# Designing a minibinder against a Myxococcia thioesterase domain

The target was a thioesterase domain-containing protein from Myxococcia. Its site combined helices, loops and a stretch of strand, with hydrophobic patches flanked by charged residues.

Target sequence: MSQENSDFNTALGIKSERSEDGVCEMTLDVDARHMSIAQRVHGGVFFTMLDTAMGSAVASTLEEGRGCATIEAKINYFRPVQQGRIRVIARCVNKSRRTAYTEGEVLDAEDRLICKGTGTFMLTETMTQKEREGG

Starting 90-residue minibinder: GKEEAERIERAAEQLRDSMLEATGDAETAEQAYRLALWKVRRNPGMSVQQALDFIEFFSSAARGGTPEQQAELKRYIERRLARAEAEESS

Modelled complex:
Amino acid sequence: MSQENSDFNTALGIKSERSEDGVCEMTLDVDARHMSIAQRVHGGVFFTMLDTAMGSAVASTLEEGRGCATIEAKINYFRPVQQGRIRVIARCVNKSRRTAYTEGEVLDAEDRLICKGTGTFMLTETMTQKEREGG
Amino acid sequence: GKEEAERIERAAEQLRDSMLEATGDAETAEQAYRLALWKVRRNPGMSVQQALDFIEFFSSAARGGTPEQQAELKRYIERRLARAEAEESS
């Protein structure tokens, strides 16, 4: 993983646990960076985790040197989070010659469903600068 | 619409203010503003509320980060914006 991807993950506190065989898992220990004035985790944190994990799940199915870019991502929120570790699990559901479709979900430390998302990605012939930077 | 675009614009301005307060660096603050609007524009599937939440997250990361974490965020913003501008020039 490039130094640029490490800077992105570190800046936002997102840790990659694994990314293989069309599945990606990432975690985040909630701290002050993630908190809204309403004393709960911003929805943008969940969006970022889902988009990143879904893209990584797609990338894990590609030959070395190839990559992907987000065309569209949508998220539905179900439950707030105020503290603790959260994790995202994303998978590549379908892949064609030029696009991939993904699903993902974010869970809290007690495995309660926080939010669920879907994403569509364009497959590229070479790894994009976004993929090198993790975001 | 016009009202929605203005809400997104105001959120990006607040991000700029947060970055300036956190870092003391006016150039980085302006770069954060431009990058936020660029990212929202590039993701047409993002709802207005998702865009506002995304921008507000960057603001919180700037305010809540340690100096080292803020430096990492600054490097990311600078590199990503440079890439975005190069893509538009191609």

All structures and binding effects here were computed, and none was measured. Each mutant was compared with the template, the best design up to that point. Replacements were always in the binder, and the contact partners named belong to the target.

## 1. Positions 54 and 80

The first mutant changed F to Y at position 54 in helix 3 and R to Q at position 80 in helix 4. F54 had grazed G44 and T48, and R80 had grazed E133 and G135. The predicted effect was negative. Y54 kept the same faint contacts, while Q80 brushed E4 and E133. Removing a positive charge near these glutamates may have hurt.

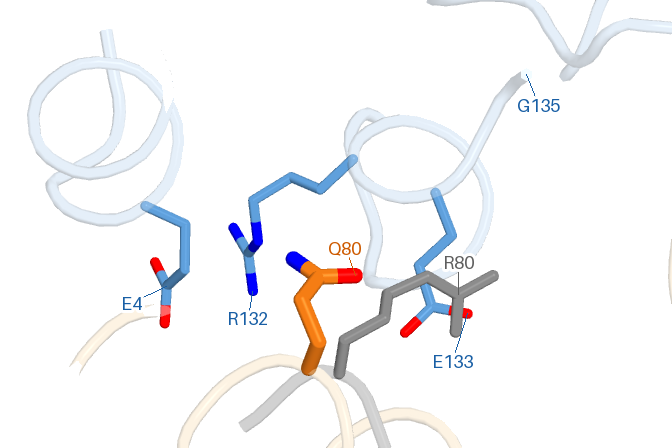
R to Q at position 80 near E4 and E133, with the old side chain gray, the new one orange and target residues blue. Only one of the repeated predictions is pictured each time, with dashes for its possible hydrogen bonds; the text goes by what most predictions agree on, which may be fewer bonds.

## 2. Position 41

R to K at position 41 altered a helix 2 residue with no stable target contact. The predicted effect was neutral, and the template stayed. Lysine kept the charge and likewise found no partner.

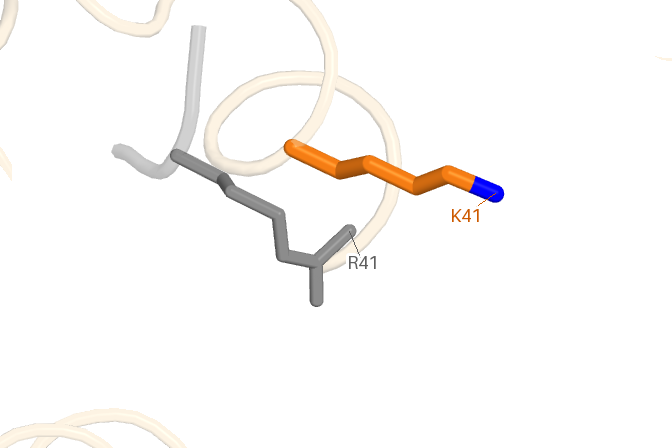
R to K at position 41, with no target residue close enough to draw.

## 3. Position 43

N to R at position 43 changed a loop residue that lacked a steady partner. This was predicted to stabilize the complex, and the mutant became the template. R43 formed a salt bridge with D51, which probably helped despite the like charge of the target's K130 nearby.

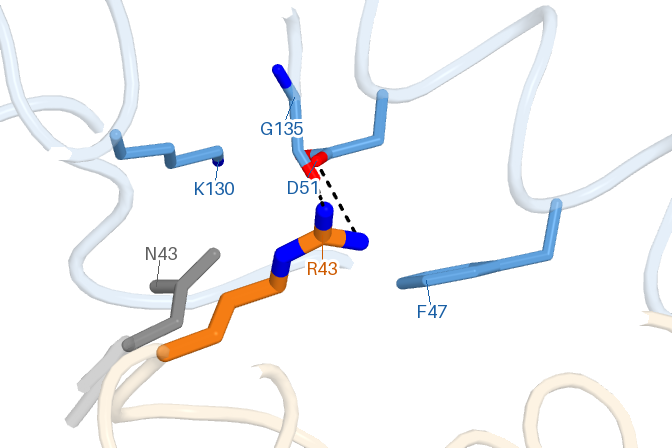
N to R at position 43 near F47, D51 and K130.

## 4. Positions 56 and 58

In helix 3, E to K at position 56 accompanied F to R at position 58. E56 had rested against H42, and F58 against F8 and L12. The predicted effect was strongly negative, with no reliable binding pose. Either the charge reversal or an arginine in the hydrophobic patch could have been responsible.

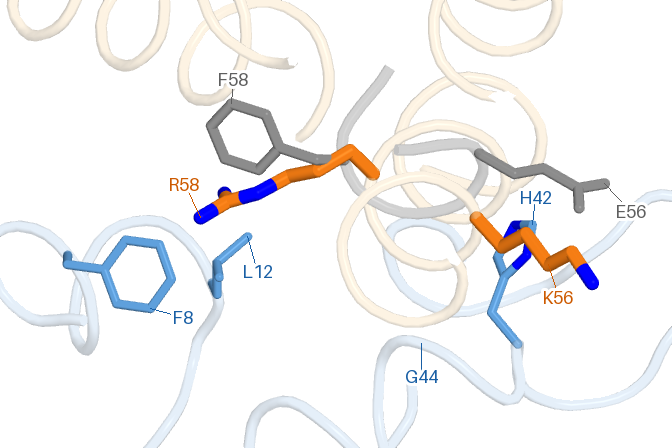
E to K at position 56 and F to R at position 58, overlaid near F8, L12 and H42.

## 5. Positions 54 and 79

F to Y at position 54 was paired with R to E at position 79. F54 had skimmed F8, G44 and T48, while R79 formed a salt bridge with D7. The pair was predicted to destabilize the complex. Y54 packed against F8 and E79 hydrogen-bonded to S6, but trading the salt bridge for an acid near D7 likely cost more.

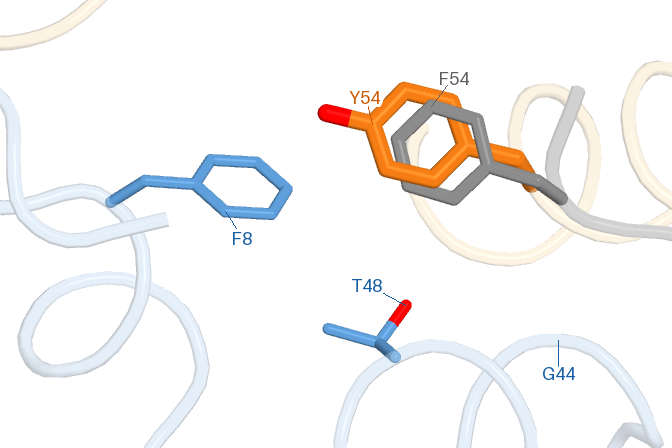
F to Y at position 54 beside F8, G44 and T48.

## 6. Positions 56 and 87

This mutant combined E to D at position 56, which lay against H42, with E to I at position 87, which had brushed Q129. Its predicted effect was negative. D56 hydrogen-bonded to H42 and I87 found no partner. The binder's R79 lost its salt bridge to D7, a possible cause.

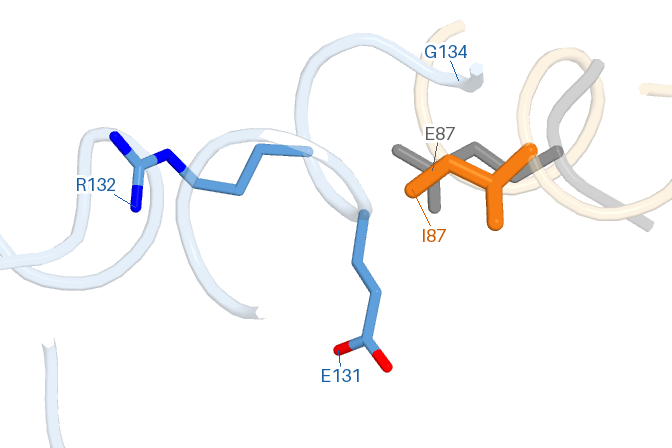
E to I at position 87 near E131, R132 and G134.

## 7. Positions 45, 54 and 57

Three replacements came together: G to A at position 45, F to Y at position 54 and F to I at position 57. G45 had grazed I71, E72 and A73, and F54 had skimmed F8, G44 and T48. F57 had packed against L12, H34, H42, G44 and V45.

The predicted effect was positive, and all three entered the template. A45 packed against I71, Y54 against F8, and I57 against F8, L12, H42 and G44. The binder's S60 and A61 gained hydrogen bonds to the R33 backbone, though its R43 lost the D51 salt bridge. A closer hydrophobic fit may explain the gain, but no replacement could be credited alone.

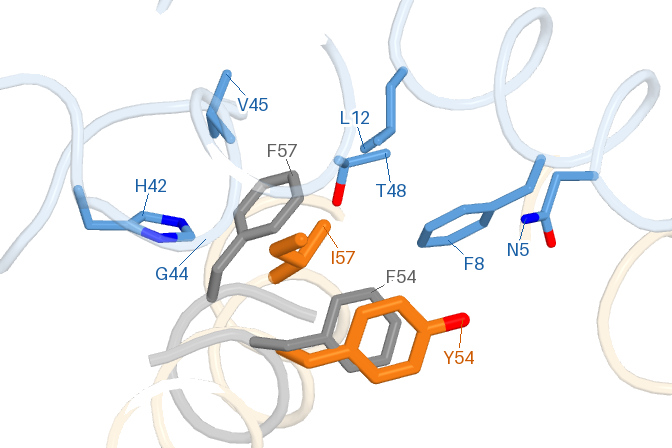
F to I at position 57 and F to Y at position 54 among F8, L12, H42 and G44.

## 8. Positions 57 and 58

I to L at position 57 came with F to I at position 58. I57 had contacted F8, L12, H42 and G44, and F58 had leaned on F8. The mutant was predicted to destabilize the complex. L57 exchanged H42 for V45, and I58 hardly reached F8, suggesting that shape mattered as well as hydrophobicity.

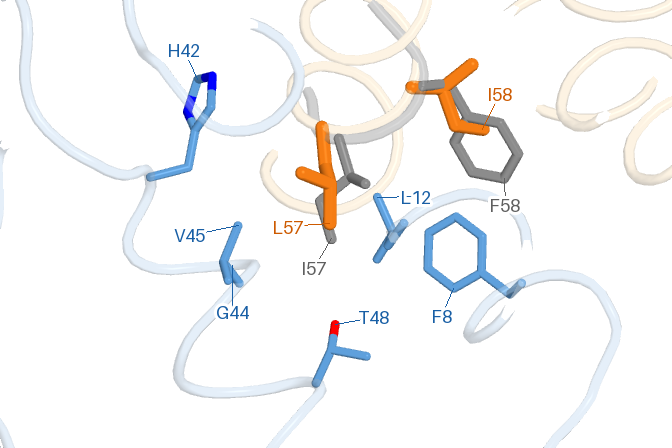
I to L at position 57 and F to I at position 58 near F8, L12 and V45.

## 9. Positions 54 and 61

Y to R at position 54 replaced a ring lying against F8. A to E at position 61 changed a residue whose backbone hydrogen-bonded to that of R33. A large negative effect was predicted, and no dependable pose emerged. Both introduced long, charged side chains where packing was probably tight.

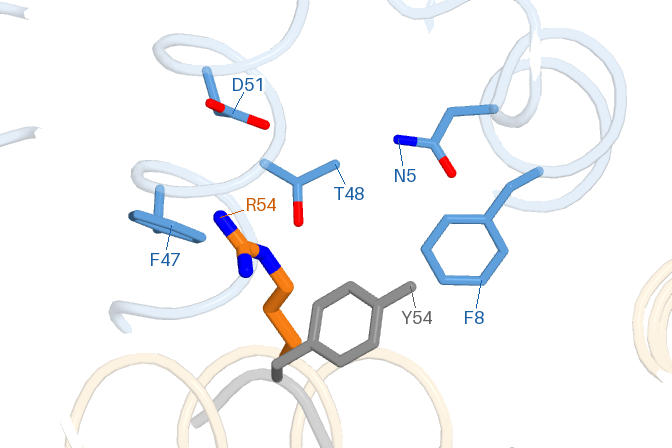
Y to R at position 54, overlaid near F8, F47 and D51.

## 10. Positions 39 and 53

Next came K to Y at position 39, which had no steady partner, and D to M at position 53, which lay against G43. They were predicted to destabilize the complex greatly. Y39 hydrogen-bonded to E4, and M53 packed against G44 and F47. The methionine may have crowded its neighbours, since the binder's M46 lost F47 and its I57 lost F8 and H42.

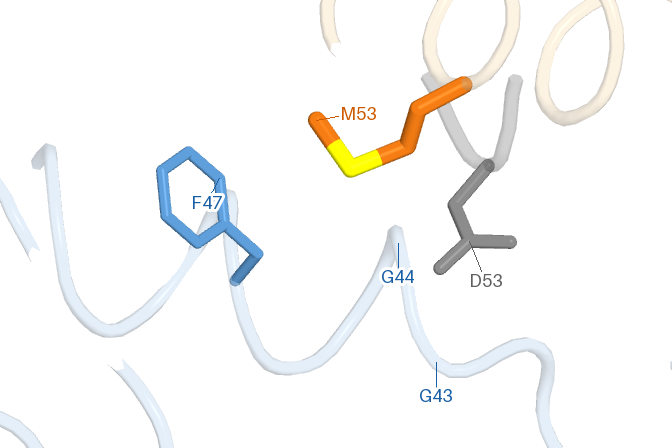
D to M at position 53 beside G43, G44 and F47.

## 11. Position 56

E to Q at position 56 removed the charge from the side chain resting on H42. The predicted effect was negative. Q56 made only glancing contact, so the acid may have helped hold the histidine close.

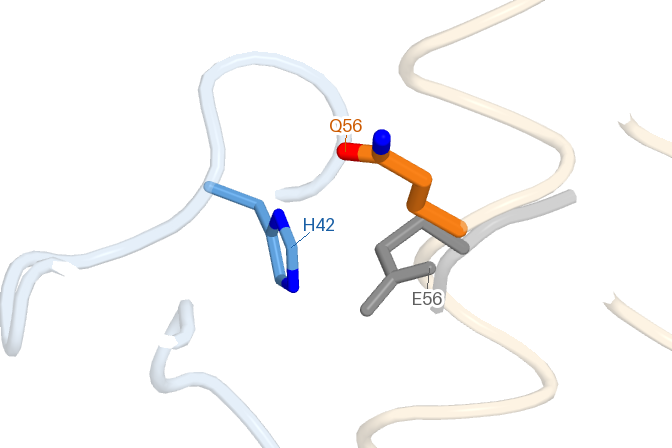
E to Q at position 56 beside H42.

## 12. Positions 57 and 60

I to F at position 57 was combined with S to L at position 60. I57 had packed against F8, L12, H42 and G44, while S60 hydrogen-bonded to H42 and the R33 backbone. The predicted effect was severely negative, leaving no trustworthy pose. Earlier templates had tolerated F57, so suspicion fell on leucine, which is bulkier than serine and lacks its hydroxyl.

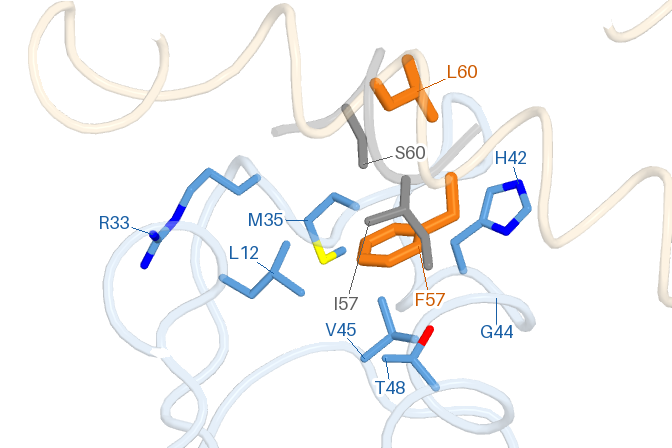
I to F at position 57 and S to L at position 60 near L12, R33 and H42.

## 13. Positions 57 and 80

I to Q at position 57 again changed the residue against F8, L12, H42 and G44. R to H at position 80 replaced a salt-bridge partner of E4. Together they were predicted to destabilize the complex sharply. Q57 kept G44 and hydrogen-bonded to T48, H80 merely brushed D7, and the binder's S60 lost its hydrogen bonds. Lost hydrophobic packing and lost charge pairing probably both contributed.

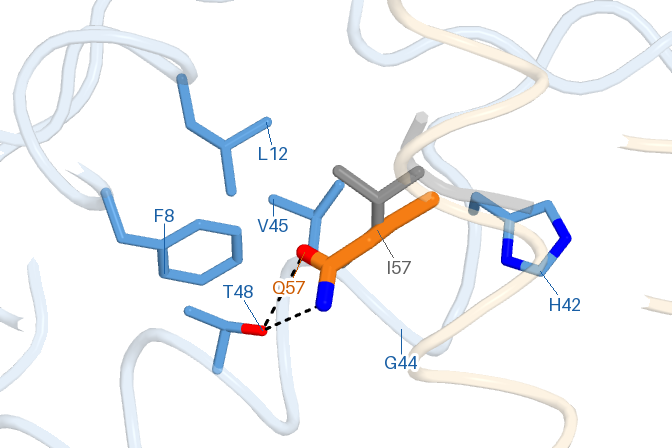
I to Q at position 57 among F8, L12, G44 and T48.

## 14. Positions 56, 73 and 76

This mutant carried E to R at position 56, L to S at position 73 and Y to Q at position 76. E56 had rested on H42, L73 had grazed A11, and Y76 had covered D7 and F8. The predicted effect was strongly negative, with no credible pose. The charge reversal and the loss of two large helix 4 side chains were all plausible causes.

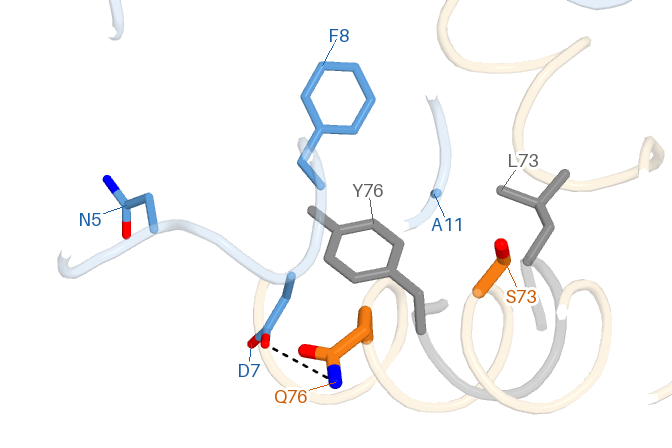
L to S at position 73 and Y to Q at position 76 near D7, F8 and A11.

## 15. Position 56

E to L at position 56 put a hydrophobic residue where glutamate had met H42. It was predicted to destabilize the complex. L56 still packed there and the binder's R43 regained D51, but its I57 lost F8 and H42. Packing alone apparently could not substitute for glutamate.

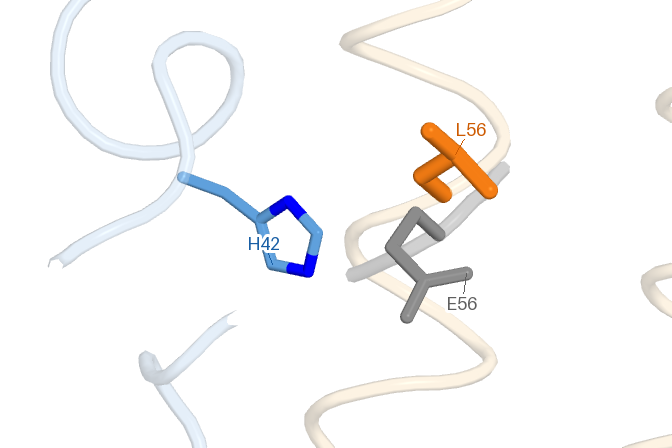
E to L at position 56 beside H42.

## 16. Positions 45 and 87

A to W at position 45 changed the loop residue against I71, and E to R at position 87 changed one without a steady partner. The predicted effect was positive, making this the new template. W45 spread across F47, D51, T70, I71 and A73, while R87 packed against Q129 and formed a salt bridge with E133. The broad ring, the complementary charge or both could have supplied the gain.

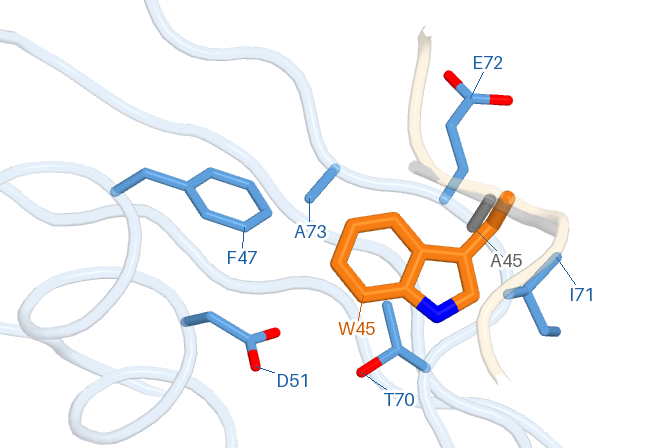
A to W at position 45 among F47, D51, T70, I71 and A73.

## 17. Positions 57, 61 and 69

I to S at position 57 joined A to E at position 61 and Q to D at position 69. I57 had packed against F8, L12, H42 and G44, while A61 and Q69 both contacted R33. The trio was predicted to destabilize the complex heavily, and no convincing pose remained. Serine probably left the hydrophobic patch unfilled, and two acids near R33 evidently did not compensate.

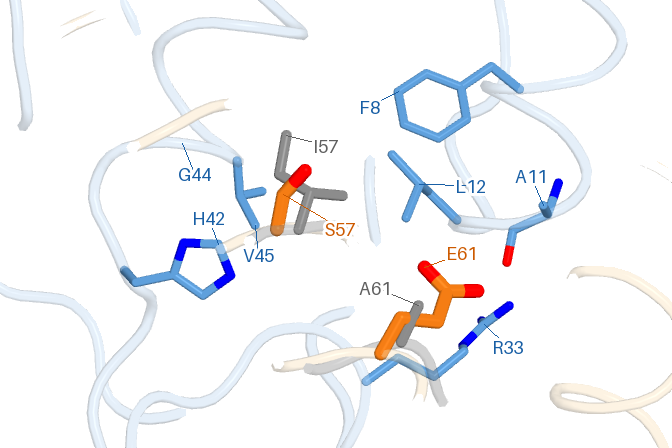
I to S at position 57 and A to E at position 61, overlaid near F8, L12 and R33.

## 18. Position 73

L to E at position 73 changed a helix 4 residue that only grazed A11. The predicted effect was strongly negative, without a reliable pose. That faint contact did not explain the result, though leucine may have supported the binder's own fold.

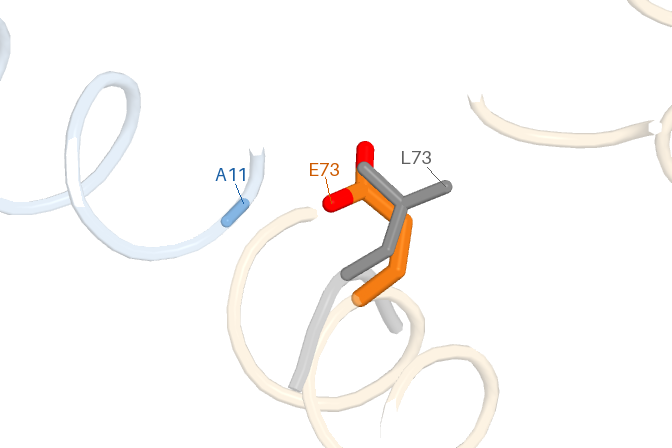
L to E at position 73, overlaid near A11.

## What the target wants

The best design was mutant 16, predicted to be far better than the start. It carried the binder residues R43, W45, Y54, I57 and R87.

Final sequence: GKEEAERIERAAEQLRDSMLEATGDAETAEQAYRLALWKVRRRPWMSVQQALDYIEIFSSAARGGTPEQQAELKRYIERRLARAEARESS

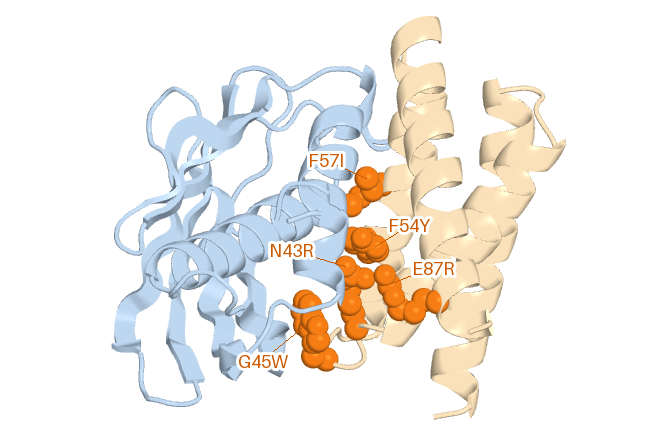
The final complex, with the target pale blue, the binder pale orange and changed side chains as orange spheres.

The predictions favored a hydrophobic centre on helix 3, with isoleucine at binder position 57 against the target's F8 and L12, and aromatics at 54 and 58. Beside it they favored glutamate at 56 and serine at 60 facing the target's H42, with a small residue at 61 by its R33. In the binder's loop, they favored arginine at 43 and a broad ring at 45 over the target's F47 and strand.

On helix 4, the favored design kept L73 and Y76, with arginines at 79, 80 and 87 meeting the target's D7, E4 and E133. The predictions argued against replacing the binder's E56 or putting an acid at 73. With less certainty, because these replacements came in groups, they also disfavored polar residues at 57, charges at 54, 58 or 61, bulk at 53 or 60, and removing the arginines at 79 or 80.